Researcher: The target is ATP synthase subunit delta from Saprospirales, possibly just one domain of it: MSVSRIASRYAKSLIDFAQENNNLEEVKNDMAVLDKALESRDLVMLLKSPIVNELKKKEIFKVVFAGKLSVTTLGFLNIILNKGREKYIPAISNEFEVQYKLMKGISDVTLTTASPISEANLASIKDKLLSSNETAQQVDIETVVDPSILGGFIIEIGDKLYNDSITYKLSQMKKQFKGTQHEGAI

The starting design is a 65-residue minibinder: MDKEIEKLIKKVKKKADKFSDEDLELAEELIKQMKAGSDEAEEELTEFLVIVEFKEEFKELEAEE

Structure prediction before any mutation:
């Protein structure tokens, strides 16, 4: 609980600083590079290591991110390292993305279909999502093809999931018949 | 009153002009919970103060070439 609140405050500080210096998009790109790098188990283990001292962590960050991060983003990370708060860096990266998308009015949507969706149908779905109260002013739609749903669709918006797949509907019908045949007959 | 709690409250007062109105409200709520015996509130207030120091150093970054 407190980790998320702490990380949120660091992320807001970076956003505010970047807005004041008119380099928010550069910093956003840097944080995407950082987020990708944090997929490395070795890097995450380094950040958590009590054995690797602060100076070595800084040297490793400089080597790993040489020419890849701006002075602003490197300075941000170095001050966090100096204060021994590098354990928050993964959470900060996540909170930055959340706050950036909220500020820019971007909703992430995952659309799962049984077969590839046409561009016309995708555009129609995008327009319906934008006109609804379920999304912000912009959407990033990731399409996923999963033949196992047999038909229909699954829409995920943030933490909400709307399952209208044929597989789901058949599963609900199977539960209804199983419960009626087994519990009600006896 | 615990002397460690008094030290934290003094630090909050010294840095109060660096807080937004929302941060002041949070700090006051954490102090109330800390006085009521919340160890979680004491930890959160400690981390809050570290963040204030971080912000001061981070803003100074643009003053250095």
């Amino acid at each position: 609980m407190s980790v998320s609140r702490i990380a949120s405050r660091y992320a807001k500080s970076l956003i505010d600083f970047a807005q004041e210096n008119n380099n928010l998009e550069e910093v956003k790109n840097d944080m995407a590079v950082l987020d990708k790098a944090l997929e490395s188990r070795d890097l995450v283990m380094l950040l958590k290591s009590p054995i690797v001292n602060e100076l070595k962590k800084k040297e490793i960050f400089k080597v790993v991110f040489a020419g890849k991060l701006s002075v602003t983003t490197l300075g941000f990370l170095n001050i966090i390292l100096n204060k021994g708060r590098e354990k928050y860096i993964p959470a900060i990266s996540n909170e930055f993305e959340v706050q950036y998308k909220l500020m820019k009015g971007i909703s992430d949507v995952t659309l799962t279909t049984a077969s590839p969706i046409s561009e016309a149908n995708l555009a129609s779905i995008k327009d319906k999502l934008l006109s609804s109260n379920e999304t912000a002013q912009q959407v990033d739609i990731e399409t996923v093809v999963d033949p196992s749903i047999l038909g229909g669709f699954i829409i995920e918006i943030g933490d909400k999931l709307y399952n209208d797949s044929i597989t789901y509907k058949l599963s609900q019908m199977k539960k209804q018949f199983k419960g009626t045949q087994h519990e009600g007959a006896i | 009153m615990d002397k460690e709690i008094e030290k934290l409250i003094k630090k909050v007062k010294k840095k109060a002009d660096k807080f937004s109105d929302e941060d002041l409200e949070l700090a006051e709520e954490l102090i109330k919970q800390m006085k009521a015996g919340s160890d979680e509130a004491e930890e959160e207030l400690t981390e809050f103060l570290v963040i204030v120091e971080f912000k001061e150093e981070f803003k100074e970054l643009e003053a250095e070439e």

Where do they meet?

Modeller: Mainly along the binder's third helix, which lies across a largely helical site. Target I6, Y10, L14, F17, F76 and I79 offer a hydrophobic surface, bordered by the positive charges of R5, R9, K83 and R85. All structures and binding effects here are computed predictions, not experimental measurements.

Researcher: What do E44L, I51F, F58L and K59F do together?

Modeller: Binder E44 forms a salt bridge with target R5, and I51 rests on target I6, R9 and Y10. F58 covers target L14, F17, F76 and I79, while K59 grazes F17. The design ranks far lower, with no reliable placement on the target. Losing a charge pair while reshaping two hydrophobic contacts may be too disruptive.

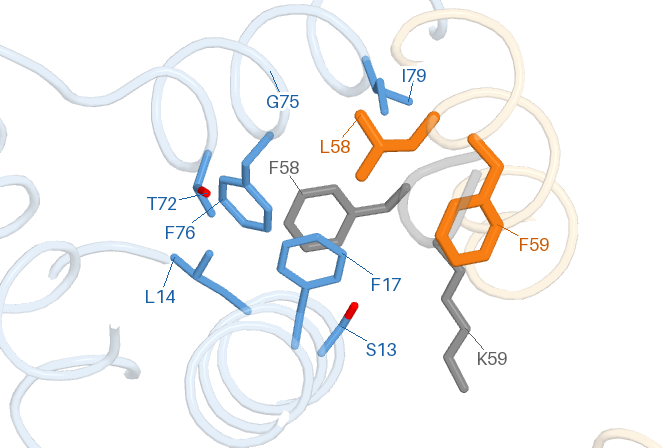
F58L and K59F near target L14, F17, F76 and I79, with old side chains gray, new ones orange and target residues blue. Here and below, any dashes link polar atoms that lie close in one sampled model; a bond that most other predictions lack is treated as absent in the text.

Researcher: And D23S, L26F and I51V?

Modeller: In the binder's second helix, D23 pairs with target R9, and L26 brushes target R5 and R9. I51 again sits on the target's I6, R9 and Y10. The calculation strongly disfavors this set and settles on no pose. Valine may underfill the space at 51, though the other substitutions could matter as much.

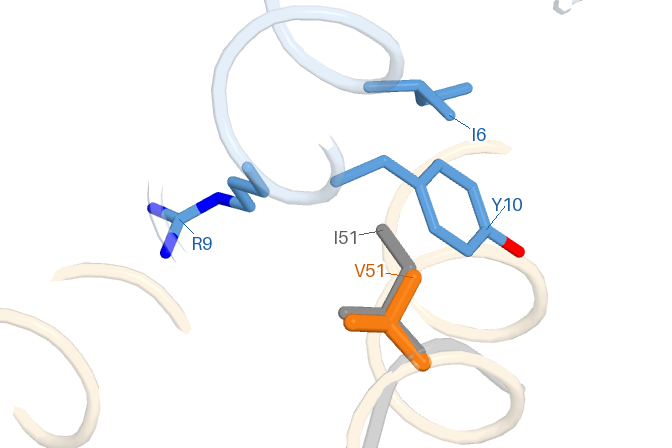
I51V beside target I6, R9 and Y10.

Researcher: What about F54V, K55V and L61M?

Modeller: Binder F54 lies among target Y10, F76, I79, I80 and K83. K55 contacts target S13, and L61 target G75. The combination is predicted to be beneficial and becomes the best design so far. V54 keeps target Y10 and I79, V55 only skims S13, and M61 stays on G75. Binder F58 and E62 both reach target T72, E62 with a hydrogen bond, and E62 no longer sits near the like-charged target E20. Smaller side chains may let the helix settle differently, but no single substitution can be credited.

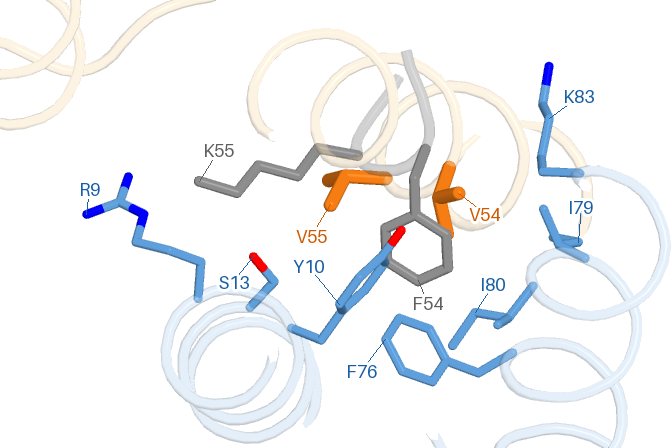
F54V and K55V with target Y10, S13, F76 and I79.

Researcher: From there, how do E44W, I51K and V55E fare?

Modeller: They replace the binder's salt bridge to target R5, its isoleucine over target I6, R9 and Y10, and a light touch on target S13. Binding is predicted to weaken sharply, and the pose is uncertain. Lysine at 51 would put a positive charge in a greasy spot next to target R9, a plausible cause.

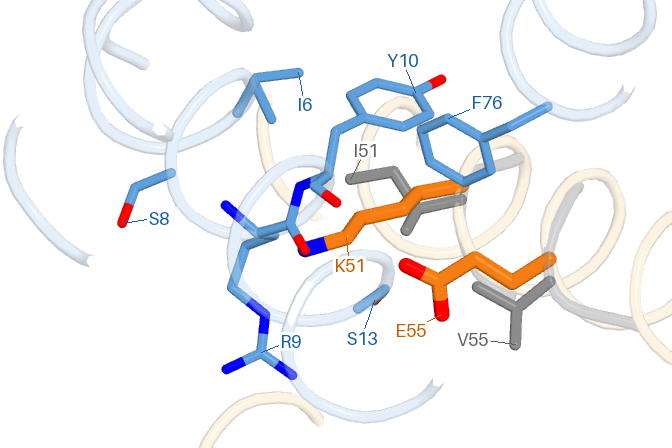
I51K and V55E near target I6, R9, Y10 and S13.

Researcher: Suppose the substitutions are E44K, E47R, F58V and E62D.

Modeller: Binder E44 and E47 pair with target R5 and R85, and E47 also contacts target I6 and Y88. F58 fills the patch around target F17 and F76, and E62 hydrogen-bonds to target T72. This ranks far below the best design so far, without a trustworthy pose. Both charge reversals would face arginines, probably turning attraction into repulsion.

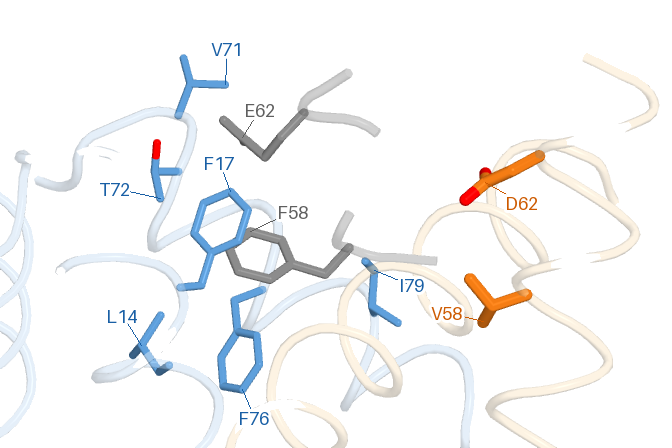
F58V and E62D near target F17, T72 and F76.

Researcher: What happens with E40R, E47K, I51M and E53P?

Modeller: Binder E40 grazes target M1, E47 and E53 pair with target R85 and K83, and I51 lies against target I6, R9 and Y10. The set is predicted to be strongly deleterious, leaving the binder's position unresolved. It removes those salt bridges, and proline, lacking a backbone amide hydrogen, may distort the binding helix.

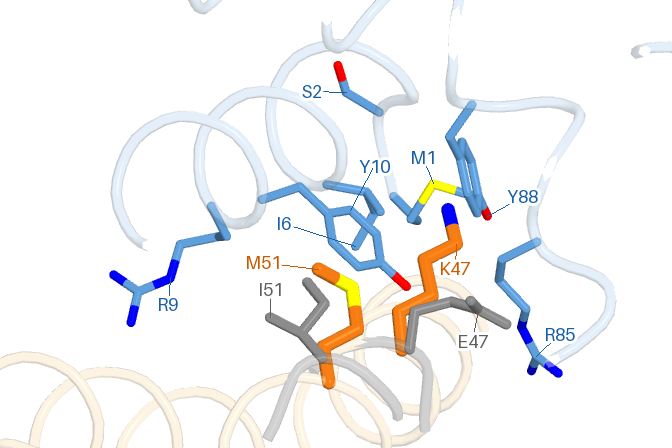
I51M and E47K with target I6, Y10, R85 and Y88.

Researcher: And E53D, V54S and E57R?

Modeller: Binder E53 and E57 share target K83, E57 also leans on target I79, and V54 contacts target Y10 and I79. The design ranks much lower and has no dependable pose. Arginine probably repels that lysine, while serine offers little to a hydrophobic surface.

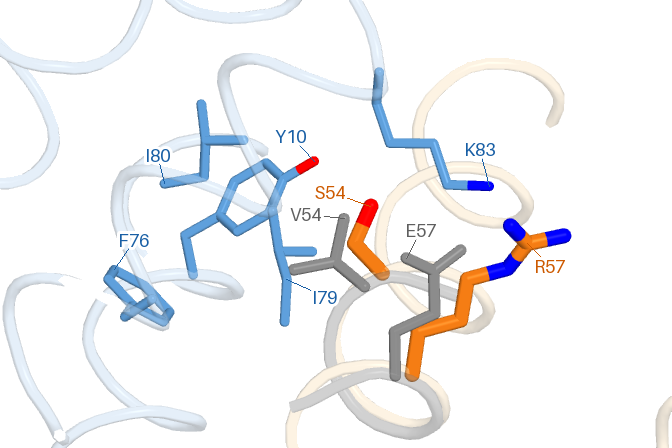
V54S and E57R near target Y10, I79 and K83.

Researcher: How about E22Q, L26R and E40F?

Modeller: Binder E22 has no lasting target contact, L26 brushes target R5 and R9, and E40 brushes target M1. The calculation heavily disfavors the design and cannot place it reliably. Such light contacts hardly explain that, though the binder loses acids and gains an arginine near a positive patch.

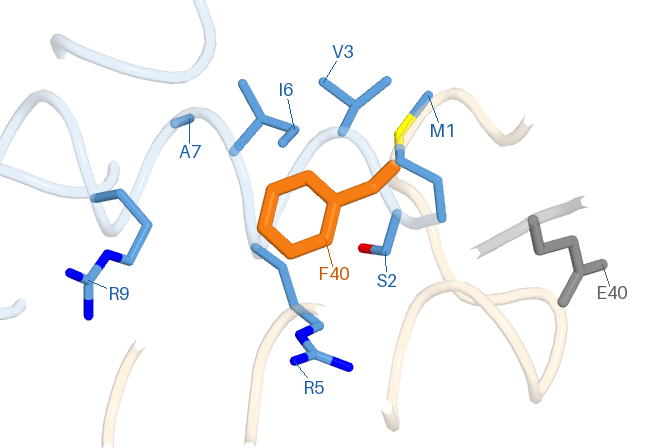
E40F near target M1, R5 and I6.

Researcher: What do V54S, V55E and F58H give?

Modeller: Binder V54 rests on target Y10 and I79, V55 skims target S13, and F58 spans target L14, F17, T72, F76 and I79. Predicted binding is much weaker, with no clear pose. Making this whole stretch more polar likely forfeits the benefit of burying the target's hydrophobic surface.

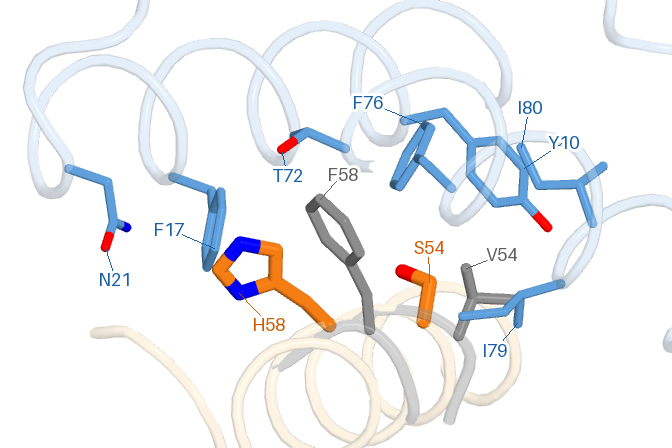
F58H and V54S with target Y10, F17, F76 and I79.

Researcher: And D17E, F58M and E62A?

Modeller: Binder D17, in the first helix, is off the interface. F58 covers the same patch, and E62 contacts target F17 and hydrogen-bonds to target T72. This design ranks higher and is carried forward. Binder E17 remains out of contact, M58 lies on target F17, F76 and I79, and A62 keeps F17, so the hydrogen bond appears dispensable. Flexible methionine may fit the patch comfortably, and all the new residues suit helices, but their effects are not separated.

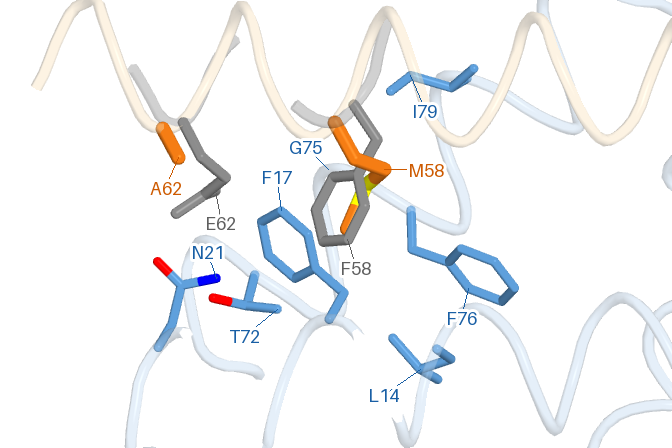
F58M and E62A near target F17, T72, F76 and I79.

Researcher: What about D23F, M34A, F48L and E65Q?

Modeller: Binder D23 has its salt bridge to target R9, which F48 now only grazes. M34 and E65 make no steady target contact. The calculation favors this set, making it the best design so far. F23 lightly touches target S13, Q65 lightly touches target V71, and A34 and L48 stay clear. Binder E44 loses its packing against target R5. These contacts do not explain the gain, but the salt bridge to R9 is evidently optional here.

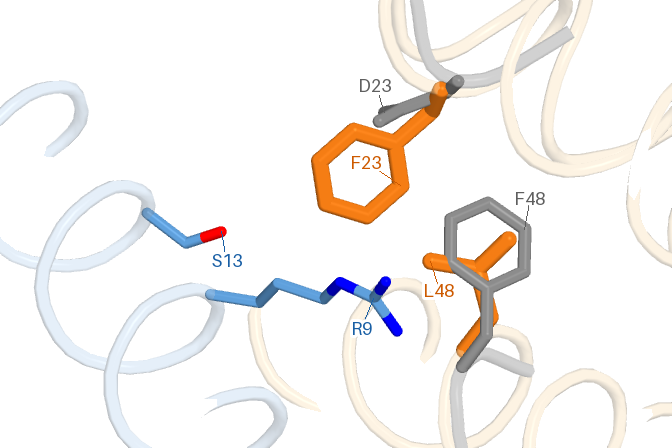
D23F and F48L with target R9 and S13.

Researcher: How do L26E, E43R and E47L fare on that background?

Modeller: Binder L26 lies against target R9 and E43 against target M1, while E47 contacts target I6 and pairs with R85. The design ranks far lower, its pose undetermined. Leucine cannot make that salt bridge, so an acid may be wanted at 47, although the other substitutions cloud the picture.

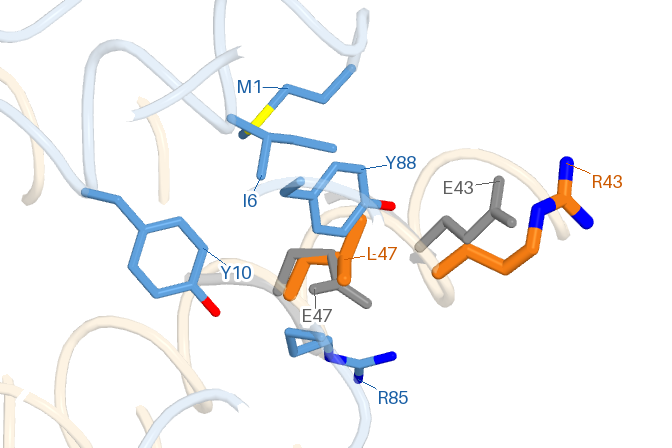
E47L and E43R near target M1, I6 and R85.

Researcher: And E40I, E47R and M58Y?

Modeller: Binder E40 now pairs with target R5, E47 with target R85, and M58 sits on target F17, F76 and I79. The predicted effect is strongly deleterious, and no convincing pose emerges. Lost charge pairing is a likely cause, and tyrosine's hydroxyl may also be awkward to bury.

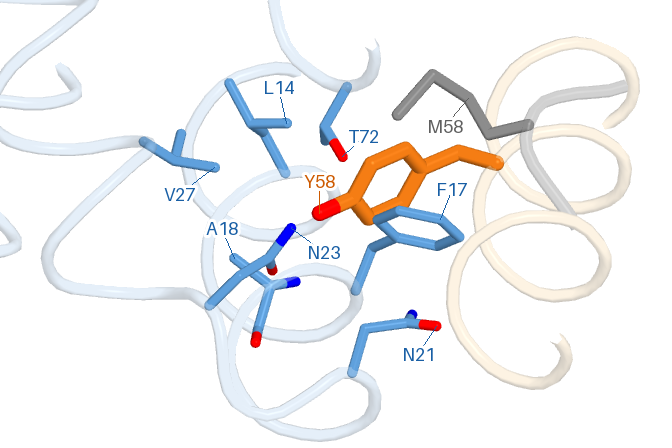
M58Y near target L14, F17 and T72.

Researcher: What follows from E40Y, V54Y and V55Q?

Modeller: Binder E40 has that salt bridge to target R5, V54 nestles among target Y10, F76, I79 and K83, and V55 skims target S13. This ranks much lower. Y40 contacts target M1 and hydrogen-bonds to R5, Y54 reaches target Y10, S13, F76, I79 and I80, and Q55 hydrogen-bonds to S13. Binder M61 gains target F17 and T72, and A62 gains F17. However, binder L26 loses target R9, K59 loses F17, and E44 loses its salt bridge to R5. The bulkier side chains may shift the binder, with the new contacts failing to repay the lost charge pairs.

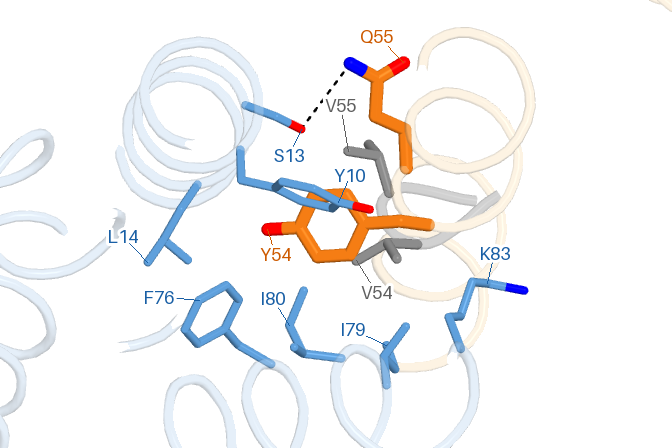
V54Y and V55Q with target Y10, S13, F76 and I79.

Researcher: What about E40Q, E43K, E53K and M58F?

Modeller: Binder E40 and E53 pair with target R5 and K83, E43 touches target M1, and M58 covers target F17, F76 and I79. Binding is predicted to weaken greatly, with no assured placement. Phenylalanine fitted at 58 in earlier designs, so the swing toward positive charge is the likelier cause.

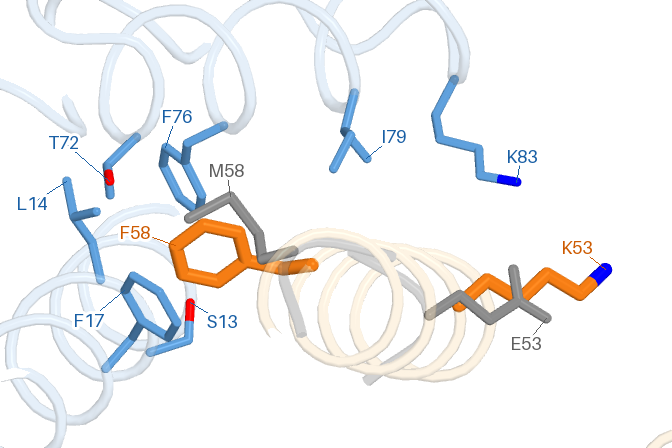
M58F and E53K near target F17, F76, I79 and K83.

Researcher: And F23Y with E43A?

Modeller: Binder F23 brushes target S13, and E43 rests on target M1. The pair is predicted to be neutral and is not kept. Y23 hydrogen-bonds to S13, while A43 retains only a slight touch on M1. Either both changes matter little or they offset each other.

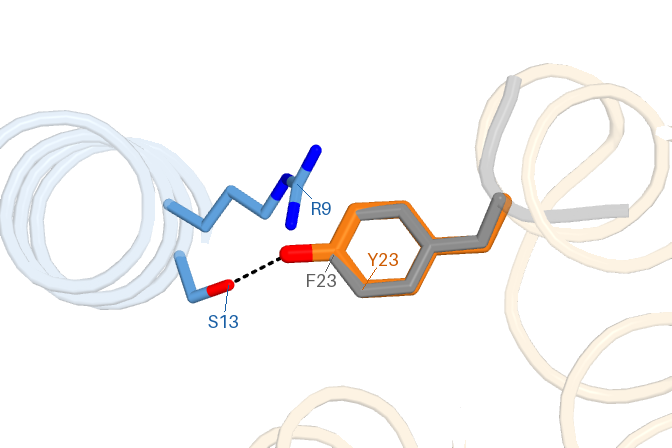
F23Y beside target R9 and S13.

Researcher: How about E43R, E53M, M58E and K59D?

Modeller: Binder E43 contacts target M1, E53 pairs with target K83, and M58 and K59 both lie on target F17, with M58 extending to F76 and I79. The design is strongly disfavored by the calculation and lacks a credible pose. Glutamate at 58 would bury a charge among hydrophobic residues, probably compounding the lost salt bridge.

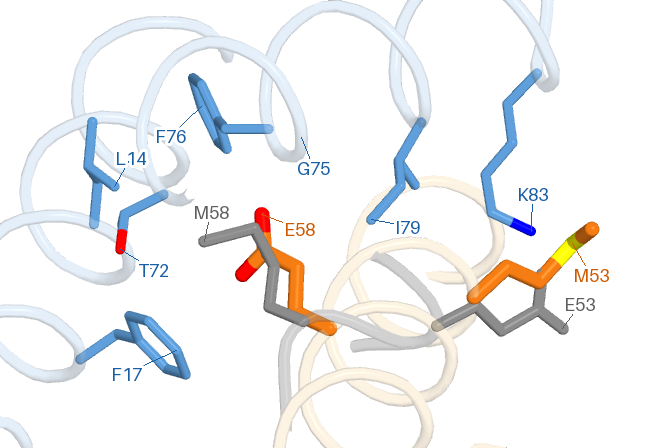
M58E and E53M near target F17, F76, I79 and K83.

Researcher: What do E6K and A16K do?

Modeller: Binder E6 and A16 sit in the first helix, neither in steady contact with the target. The pair ranks higher and is kept. The lysines also stay off the interface, but binder F23 now lies against target R9. An indirect effect on the binder's helices is possible, though the contacts leave the reason open.

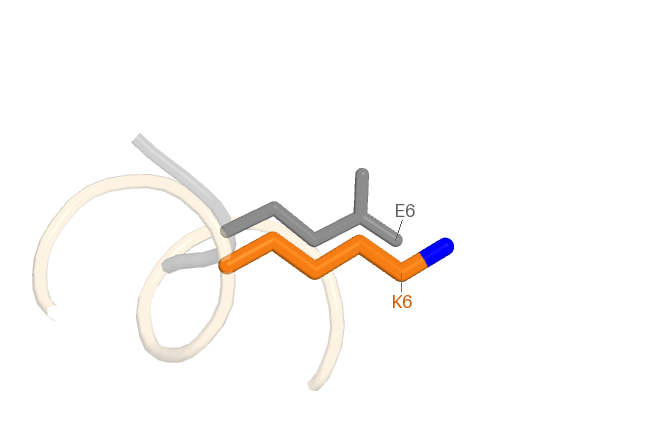
E6K, with no target residue close enough to be drawn.

Researcher: Which design is best overall?

Modeller: The one that adds those lysines: MDKEIKKLIKKVKKKKEKFSDEFLELAEELIKQAKAGSDEAEEELTELLVIVEVVEEMKEMAAEQ

It carries E6K, A16K, D17E, D23F, M34A, F48L, F54V, K55V, F58M, L61M, E62A and E65Q. It ranks far above the start, and its interface is predicted with confidence.

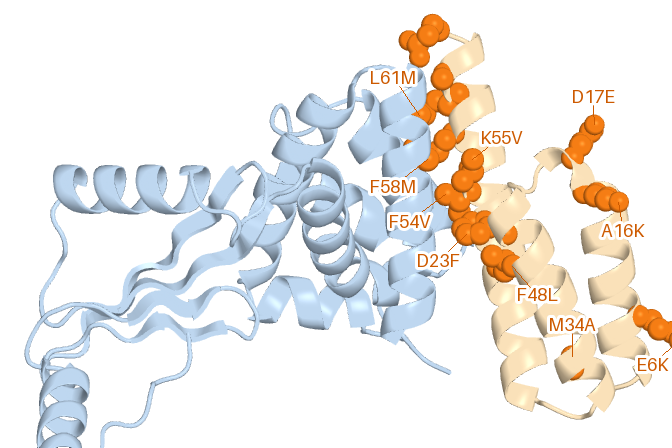
The whole final complex, target pale blue and binder pale orange, with side chains that differ from the start as orange spheres.

Researcher: So what does this target want from a binder?

Modeller: The predictions favor a helix with a hydrophobic stripe edged by glutamates. The stripe has binder V50 on target K83 and R85, I51 on R9 and Y10, V54 on Y10, F76 and I79, M58 on F17 and F76, and M61 on G75. Moderate-sized nonpolar side chains suit it, and every design that replaces I51 ranks far lower. Binder E40 and E44 pair with target R5, E47 with R85, and E53 and E57 with K83. From the second helix, binder F23 and L26 cover target R9.

The calculation disfavors designs that remove or reverse those acids, put polar or charged residues in the stripe, or add proline to the binding helix. Extra hydrogen bonds do not guarantee a higher rank, and added lysines are accepted away from the interface. Because the substitutions come in groups, these preferences are inferences from the overall pattern.